User: How can a nanobody grip a surface where greasy side chains lie among both positive and negative charges? That is the problem at this site on the twitching motility protein PilT.

The target sequence is: MRRVLLDANALMMPVEVGVRVFDELDRLLGSPSPDAAAGRPPNSSGASRAPIQPGGAATSVESGTAADSGIDGVTLLVPEAVVAELDRLSTGNGAAGTAASVGADLARERCRELDHDASYADDAVCELATDPREVIDYVCTNDRELRERLGARGVPVICLRGHAQLTIQNP

The starting nanobody is: EVQLVESGGGLVQAGGSLRLFCAASGFTVGDYAIAWLRQAPGKRREWVALIYVSGRTYYADSVKDRFTISRDNAKNTVSLQMNSLKPEDTAIYFCARRDDEGFGLWGQGTQVTVSS

Computed backbone of the complex, before any changes:
């Protein structure tokens, strides 16, 4: 099970760059179910995921419990501050506003939201990525300054490589 | 059956060393983050060390530079090397696996007692 924390620019990539972010995360990190034992590599469309448990929700808590990444063995996470940032950007004009609107929708559909103390999105990413209780295995971001901050803390980063691919940069 | 089993605990004198093992059955340790936690009598369970899927490690400040977590994929185990042990390290030590919802799979624990 791999836990990936996304910032705003990672969620905007499908619109801004045309990257199939979830297919690329599946390629990099996806693994077959332990119950499958089949050895067939996971793919973007062939993996069966556990259904959302409608009767299993203990509370009507809206942070991080109903979303499914659609990728076997991968949990996608997003700081609340990042969702708020995407919502704010989505009211803007042009391509950035559209990318932010789609990014916010993807965050709500595919990611679990995480609480944090920091007010700003990049600070929240660093706070969560270094919290041992959250167990963040990778951060997905293209922001150069954020990648440098994360690298200094030993956090692996998933970012763009070329035009349409993601890659893992180990610190 | 999916399970974790700790071993290697015991009585050791202050300043001594001990190695704990966490053996996994029914899953591959390299596919999950594995943590060591400990609980002293009358205290809350506290974090000791964590090994991420990537091999990245985390240590609580109280054990940093004295304890080392490592993973042996061939044996399907995670171990905790504990050096320069102190009486305050006396606790039951647990290994746990990170699942989607938190640390949902735990071993039964192994006792470590450090005497002066």
């Amino acid at each position: 099970m791999r836990r990936v924390l996304l910032d705003a620019n990672a969620l905007m990539m499908p619109v801004e760059v045309g990257v199939r972010v979830f297919d690329e995360l599946d390629r990099l990190l996806g693994s077959p179910s332990p119950d499958a034992a089949a050895g067939r590599p996971p793919n973007s469309s062939g993996a069966s995921r556990a259904p959302i448990q409608p009767g299993g929700a203990a509370t009507s808590v809206e942070s991080g419990t109903a979303a499914d990444s659609g990728i076997d063995g991968v949990t996608l996470l997003v700081p609340e501050a990042v969702v708020a940032e995407l919502d704010r950007l989505s009211t803007g004009n042009g391509a950035a506003g559209t990318a932010a609107s789609v990014g916010a929708d993807l965050a709500r559909e595919r990611c679990r939201e995480l609480d944090h103390d920091a007010s700003y999105a990049d600070d929240a990413v660093c706070e969560l990525a270094t919290d041992p209780r959250e167990v963040i295995d990778y951060v997905c971001t293209n922001d150069r300054e954020l990648r440098e901050r994360l690298g200094a803390r030993g956090v692996p980063v998933i970012c763009l490589r070329g035009h349409a691919q993601l890659t893992i940069q180990n610190p | 059956e999916v399970q974790l089993v700790e071993s290697g605990g015991g009585l050791v004198q202050a300043g001594g060393s001990l190695r704990l093992f966490c053996a996994a059955s029914g899953f591959t340790v390299g596919d999950y983050a594995i943590a060591w936690l400990r609980q002293a009598p009358g205290k809350r369970r506290e974090w000791v060390a964590l090994i991420y899927v990537s091999g990245r490690t985390y240590y609580a400040d109280s054990v940093k530079d004295r304890f080392t977590i490592s993973r042996d994929n061939a044996k399907n185990t995670v171990s905790l090397q504990m050096n320069s042990l102190k009486p305050e390290d006396t606790a039951i030590y647990f290994c746990a696996r990170r699942d989607d919802e938190g640390f949902g799979l735990w071993g039964q624990g192994t006792q470590v007692t450090v005497s002066s």

Expert: It has to cover nonpolar atoms without cutting charged groups off from water or a partner. All structures and binding effects discussed here are computed, not measured. Numbering runs sequentially along each chain, with no antibody scheme, and residues belong to the nanobody unless marked as the target's or PilT's.

User: What happens on changing leucine 50 to glutamate and tyrosine 52 to phenylalanine, both in CDR2?

Expert: This is a large predicted loss, so the start remains the parent sequence. Leu50 rests on target Pro132, and Tyr52 on target Val135 and Ile136. The variant cannot be placed reliably. A charge beside proline could be costly, as could losing the tyrosine hydroxyl.

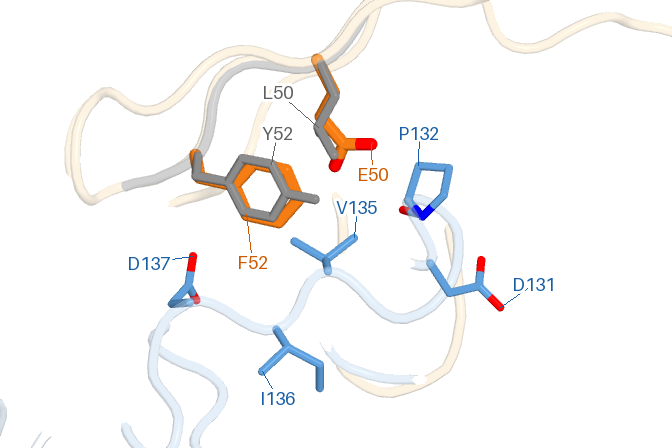
Leucine 50 to glutamate and tyrosine 52 to phenylalanine are overlaid on the parent pose near Pro132 and Val135, with old side chains gray, new ones orange and target residues blue. Only one of the repeated predictions is pictured each time, with dashes for its possible hydrogen bonds; the description keeps to bonds found in a majority of the models.

User: What about tyrosine 52 to lysine, with aspartate 99 to phenylalanine and phenylalanine 103 to isoleucine in CDR3?

Expert: The design is far inferior by the score and is dropped. Asp99 has no stable partner, but Tyr52 and Phe103 both cover target Val135. Removing both rings may undo that cover, though there is no dependable pose to check.

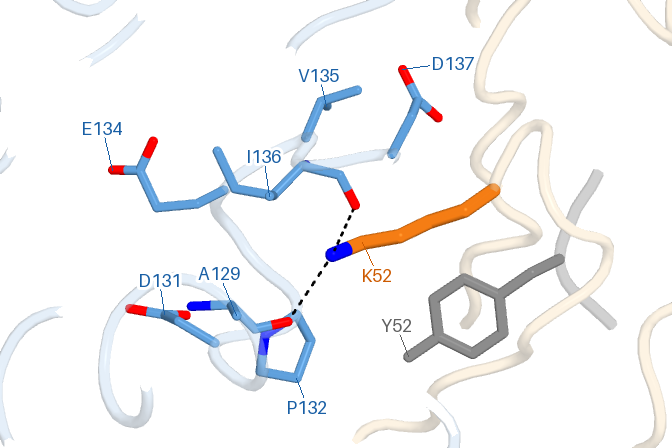
Tyrosine 52 to lysine is shown with target Val135, Ile136 and Asp137.

User: And tyrosine 32 to tryptophan in CDR1, with tyrosine 58 to valine in CDR2?

Expert: The modelled interface improves, and this becomes the parent sequence. Trp32 lies against target Met1 as tyrosine does, while Val58 gives up the contact with target Pro132. The nanobody shifts: Leu50 moves from PilT's Pro132 to Val135, Tyr52 reaches its Asp137, and Arg56 hydrogen-bonds to its Gly154 backbone. Trp47 and Val53 lose contacts. The new seating may explain the gain, but neither change can be credited alone.

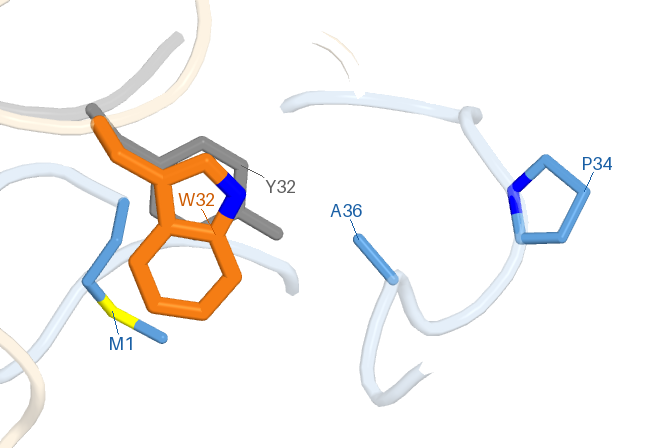
Tyrosine 32 to tryptophan is shown with target Met1 and Pro34.

User: How do tyrosine 52 to arginine and, in CDR3, arginine 98 to glycine fare?

Expert: They are predicted to diminish binding greatly, and neither is kept. Arg98 lies against target Arg3 and Val135, bonds to the backbone of target Arg133 and Glu134, and forms a salt bridge with the latter. Glycine has no side chain for this work, and Arg52 would bring charge toward target Val135. No trustworthy pose emerges.

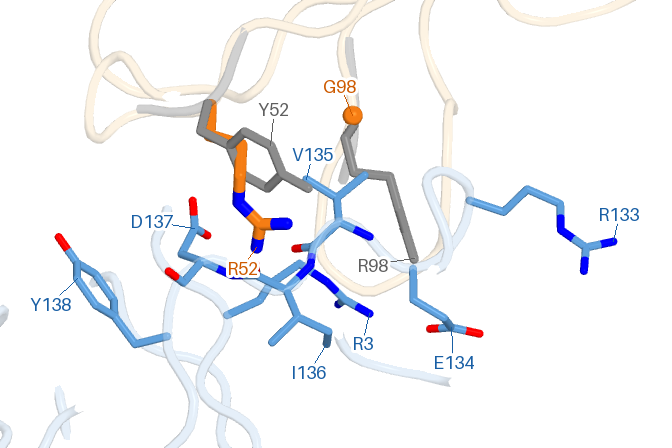
Arginine 98 to glycine and tyrosine 52 to arginine are overlaid on the parent pose near target Arg3, Glu134 and Val135.

User: Suppose CDR1 changes aspartate 31 to methionine and tryptophan 32 to tyrosine?

Expert: That design is predicted to bind more weakly, so the parent sequence stands. Position 31 keeps its backbone hydrogen bond to target Met1, the ring at 32 still touches that methionine, and Arg56 gains contact with target Val155. These contacts do not explain the loss.

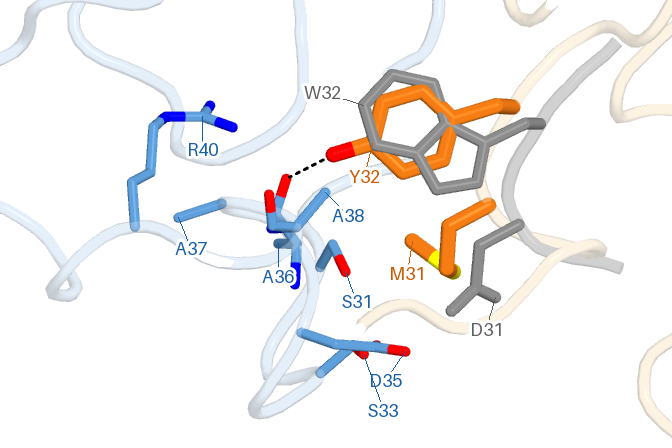
Aspartate 31 to methionine and tryptophan 32 to tyrosine appear with target Ser33, Asp35 and Arg40.

User: What of glycine 26 to serine in CDR1, aspartate 31 to serine and tyrosine 52 to arginine?

Expert: The modelled interface deteriorates sharply, and the changes are discarded. Gly26 only grazes target Ala38, and Asp31 bonds through its backbone, which serine could also do. Suspicion therefore falls on losing the Tyr52 ring, although the variant's placement is too uncertain to confirm it.

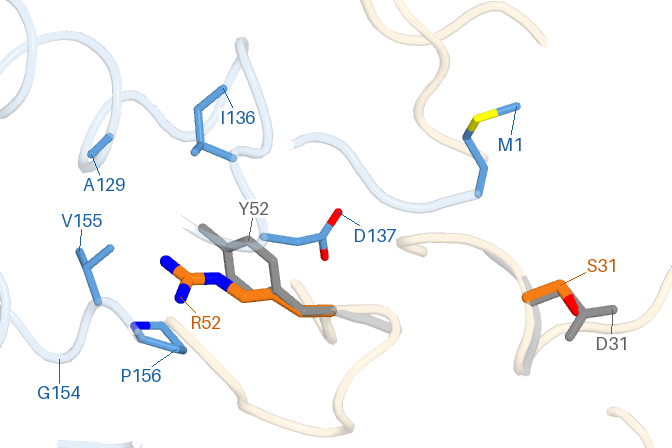
Tyrosine 52 to arginine and aspartate 31 to serine are overlaid on the parent pose near target Met1 and Asp137.

User: And aspartate 31 to alanine with arginine 56 to leucine in CDR2?

Expert: A large predicted loss leaves the parent sequence in place. Arg56 hydrogen-bonds to the backbone of target Ile136 and Gly154 and leans on target Pro156. Leucine's side chain cannot donate hydrogen bonds, which may be why no clear binding arrangement appears.

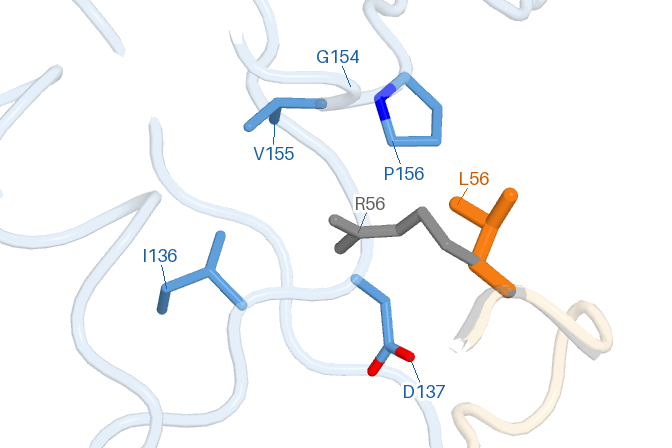
Arginine 56 to leucine is overlaid on the parent pose near target Ile136, Gly154 and Pro156.

User: What comes of tryptophan 32 to tyrosine with arginine 98 to histidine?

Expert: The pair is predicted to boost binding and is carried forward. His98 still lies against target Arg3 and Val135, but gives up arginine's backbone bonds and its salt bridge to target Glu134. Being mostly neutral, histidine plausibly relieves repulsion from PilT's Arg3. Tyr32 leaves target Met1 and just brushes target Asp35. Elsewhere, Asp100 gains a salt bridge to target Arg112 and Leu50 returns to target Pro132, so the benefit may have several sources.

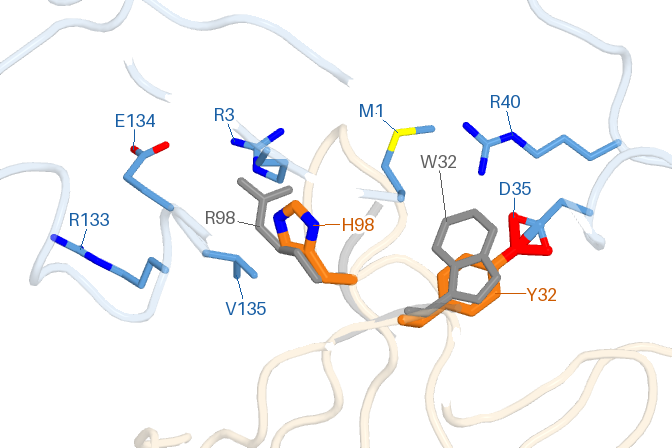
Arginine 98 to histidine and tryptophan 32 to tyrosine appear with target Arg3, Asp35 and Val135.

User: How about aspartate 31 to methionine, plus valine 53 to isoleucine and serine 54 to glycine in CDR2?

Expert: This is superior by the score and becomes the parent sequence. In a shifted pose, Met31 trades the backbone bond with target Met1 for packing against target Pro34. Ile53 keeps valine's contact with target Arg2 and also reaches Met1, while Gly54 loses a faint touch on target Tyr138. Added nonpolar contact may help, but Met31 also appears in an earlier losing design, so it is no guarantee.

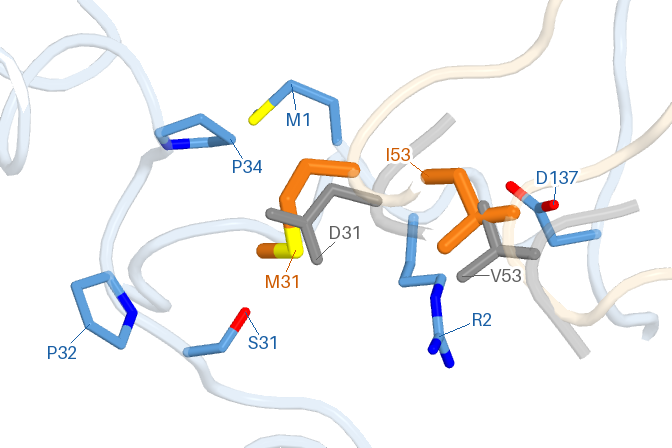
Valine 53 to isoleucine and aspartate 31 to methionine appear with target Met1, Arg2 and Pro34.

User: What follows from methionine 31 to aspartate, isoleucine 53 to valine and, in CDR3, aspartate 100 to valine?

Expert: The design is predicted to bind far more weakly and is set aside. Asp100 forms salt bridges with target Arg3 and Arg112 and a hydrogen bond with target Thr75, whereas Val100 keeps only the backbone bonds to those arginines. The two reversions also surrender their recent packing. Losing the carboxylate is probably a major cost, though it is not tested alone.

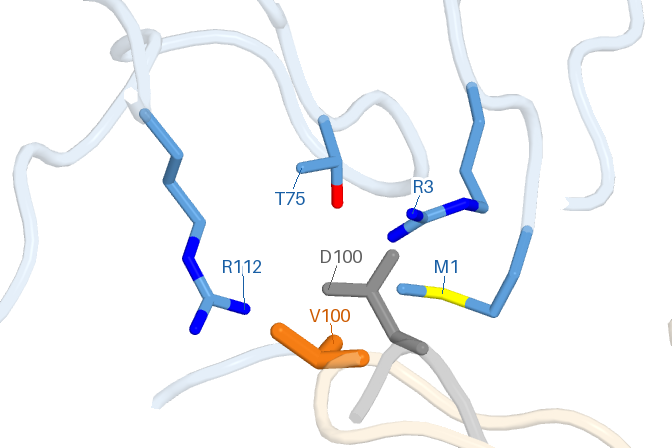
Aspartate 100 to valine is shown with target Arg3, Thr75 and Arg112.

User: And glycine 26 to valine, leucine 50 to valine and isoleucine 53 to arginine?

Expert: They bring a large predicted loss and are not retained. The nanobody shifts, with Val26 making no lasting contact and Val50 still on target Pro132. Arg53 gains a salt bridge to target Asp137 and a bond to the target's Met1 backbone, but sits close to PilT's positive Arg2. That repulsion may outweigh the new bonds.

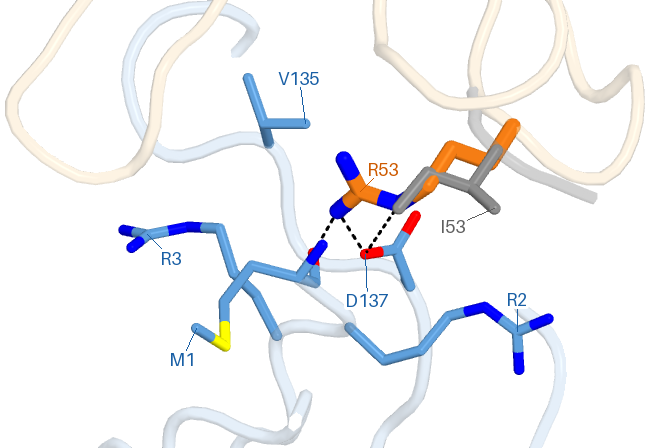
Isoleucine 53 to arginine is shown with target Met1, Arg2 and Asp137.

User: What do tyrosine 52 to histidine and arginine 56 to lysine do?

Expert: They are far inferior by the score, so the parent sequence stays. Tyr52 spans target Val135, Ile136 and Asp137, while Arg56 bonds to that isoleucine's backbone. The variant has no reliable pose. Histidine keeps a ring and lysine a charge, so ring size or arginine's flat, hydrogen-bonding tip may matter.

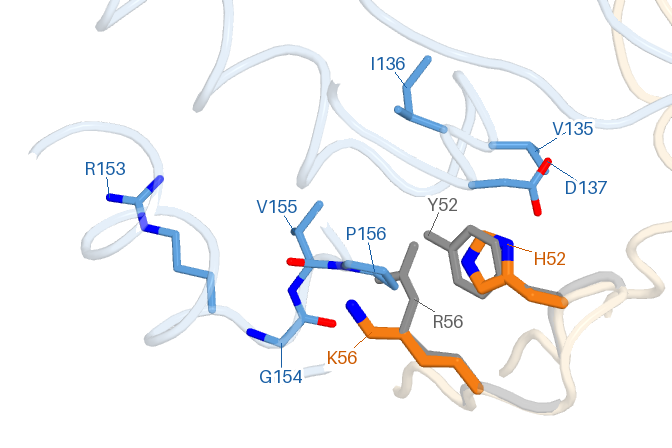
Arginine 56 to lysine and tyrosine 52 to histidine are overlaid on the parent pose near target Val135, Ile136 and Pro156.

User: What about histidine 98 to aspartate with aspartate 99 to asparagine?

Expert: These are predicted to diminish binding severely and are dropped. His98 touches target Arg3 and Val135, while Asp99 has no consistent partner. An acid might seem suited to the arginine, but it would replace a ring with a charge beside the nonpolar valine. Without a credible pose, that explanation stays tentative.

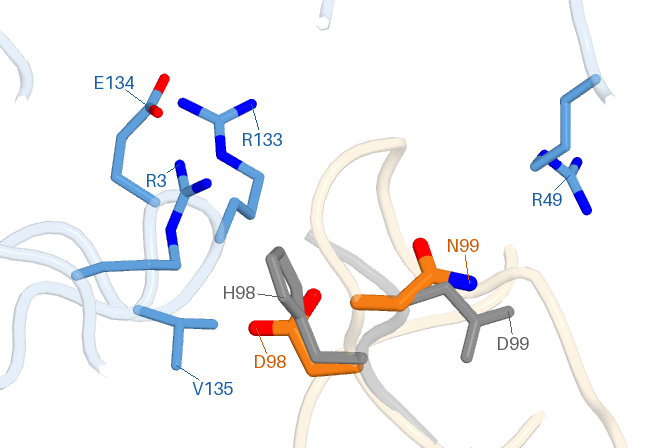
Histidine 98 to aspartate and aspartate 99 to asparagine are overlaid on the parent pose near target Arg3 and Val135.

User: And glycine 26 to proline, aspartate 100 to histidine and phenylalanine 103 to isoleucine?

Expert: The modelled interface deteriorates greatly, and the parent sequence is unchanged. Histidine lacks the negative charge that pairs with target Arg3 and Arg112, isoleucine removes a ring from target Val135, and proline may strain CDR1. Any of these could contribute, and the variant's position is unresolved.

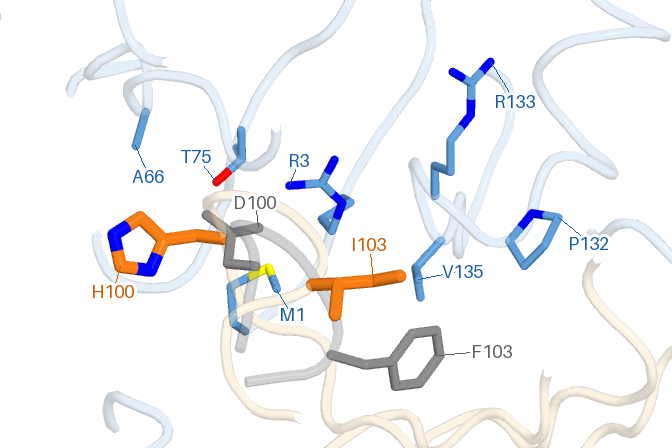
Aspartate 100 to histidine and phenylalanine 103 to isoleucine appear with target Arg3, Thr75 and Val135.

User: How does tyrosine 52 to lysine fare alongside isoleucine 53 to tryptophan?

Expert: It is a large predicted loss, and neither change survives. Lysine removes the flat surface lying along target Val135 to Asp137, and tryptophan may be too bulky for isoleucine's place by target Met1 and Arg2. Both ideas rest on the parent structure, since the variant finds no convincing fit.

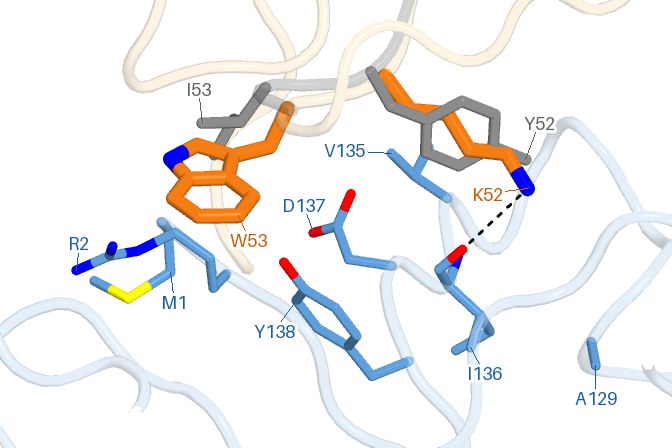
Tyrosine 52 to lysine and isoleucine 53 to tryptophan appear with target Met1, Arg2 and Val135.

User: What happens with tyrosine 52 to threonine and arginine 56 to glycine?

Expert: The design is predicted to bind much more weakly and is discarded. Thr52 touches only target Asp137, and Gly56 loses the bond to target Ile136, merely skimming target Gly154 and Pro156. As the pose shifts, Ile53 exchanges target Met1 for Asp137, and Asp100 loses its bonds to target Arg3. Shrinking CDR2 side chains thus seems to unsettle CDR3 too.

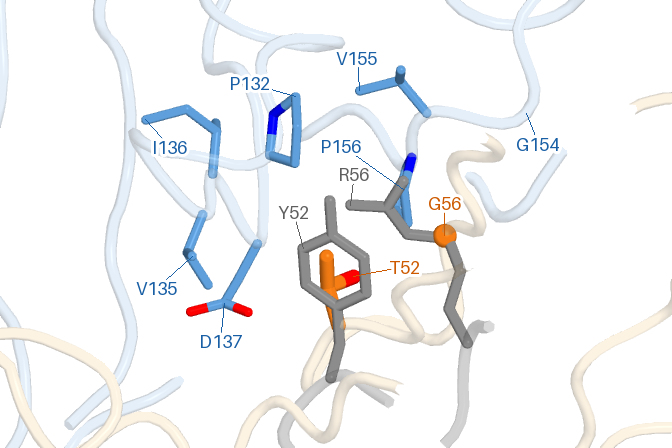
Tyrosine 52 to threonine and arginine 56 to glycine appear with target Ile136, Asp137 and Pro156.

User: And tyrosine 52 to histidine, isoleucine 53 to leucine and, in CDR3, glutamate 101 to aspartate?

Expert: This is far inferior by the score and is not adopted. In an altered pose, His52 keeps target Val135 and hydrogen-bonds to target Asp137, and Asp101 turns a glancing contact with target Arg112 into a salt bridge. However, His52 loses target Ile136 and Leu53 loses target Met1. The new polar bonds apparently do not repay the lost packing.

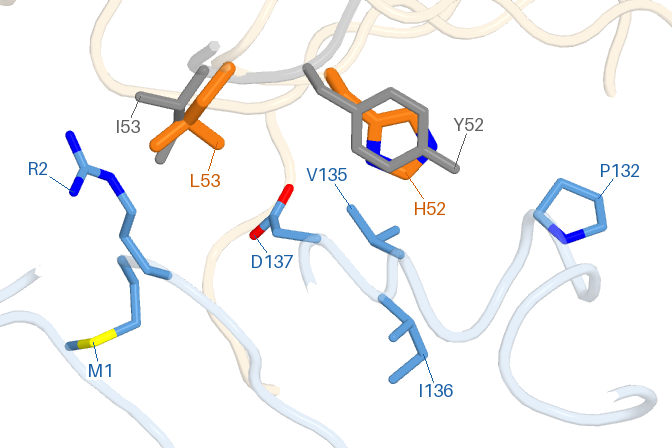
Tyrosine 52 to histidine and isoleucine 53 to leucine appear with target Arg2, Val135 and Asp137.

User: Which design is best overall?

Expert: It is the one combining aspartate 31 to methionine, valine 53 to isoleucine, serine 54 to glycine, tyrosine 58 to valine and arginine 98 to histidine. It is far superior to the start by the score, and its interface is modelled with confidence.

Its sequence is: EVQLVESGGGLVQAGGSLRLFCAASGFTVGMYAIAWLRQAPGKRREWVALIYIGGRTVYADSVKDRFTISRDNAKNTVSLQMNSLKPEDTAIYFCARHDDEGFGLWGQGTQVTVSS

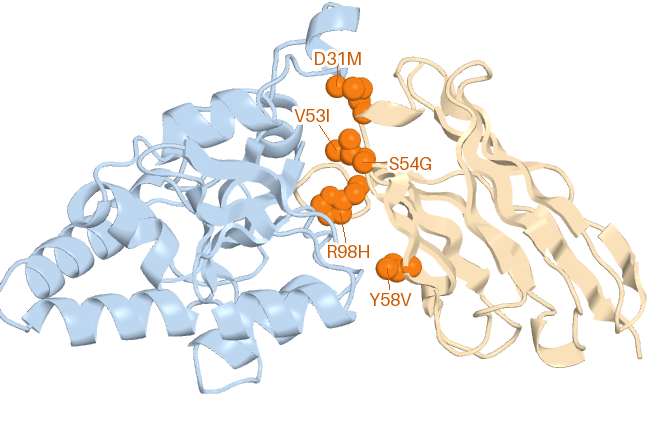
The whole final complex shows the target in pale blue and the nanobody in pale orange, with side chains that differ from the start as orange spheres.

User: So what does this target want from a binder?

Expert: The predictions favor tyrosine at 52 along target Val135 to Asp137, arginine at 56 bonding to the target's Ile136 backbone, and aspartate at 100 pairing with target Arg3 and Arg112. The rings of His98 and Phe103 help cover target Val135. Around them, nonpolar side chains are favored: Trp47 and Leu50 on target Pro132, Ile53 on target Met1 and Arg2, and Met31 on target Pro34. Tyr32 adds a hydrogen bond to target Asp35.

They disfavor replacing Tyr52, Arg56 or Asp100, putting arginine at 53 beside PilT's Arg2, using glycine or aspartate at 98, and trading packing for extra salt bridges. Because every design carries several changes, these preferences for single positions remain inferences.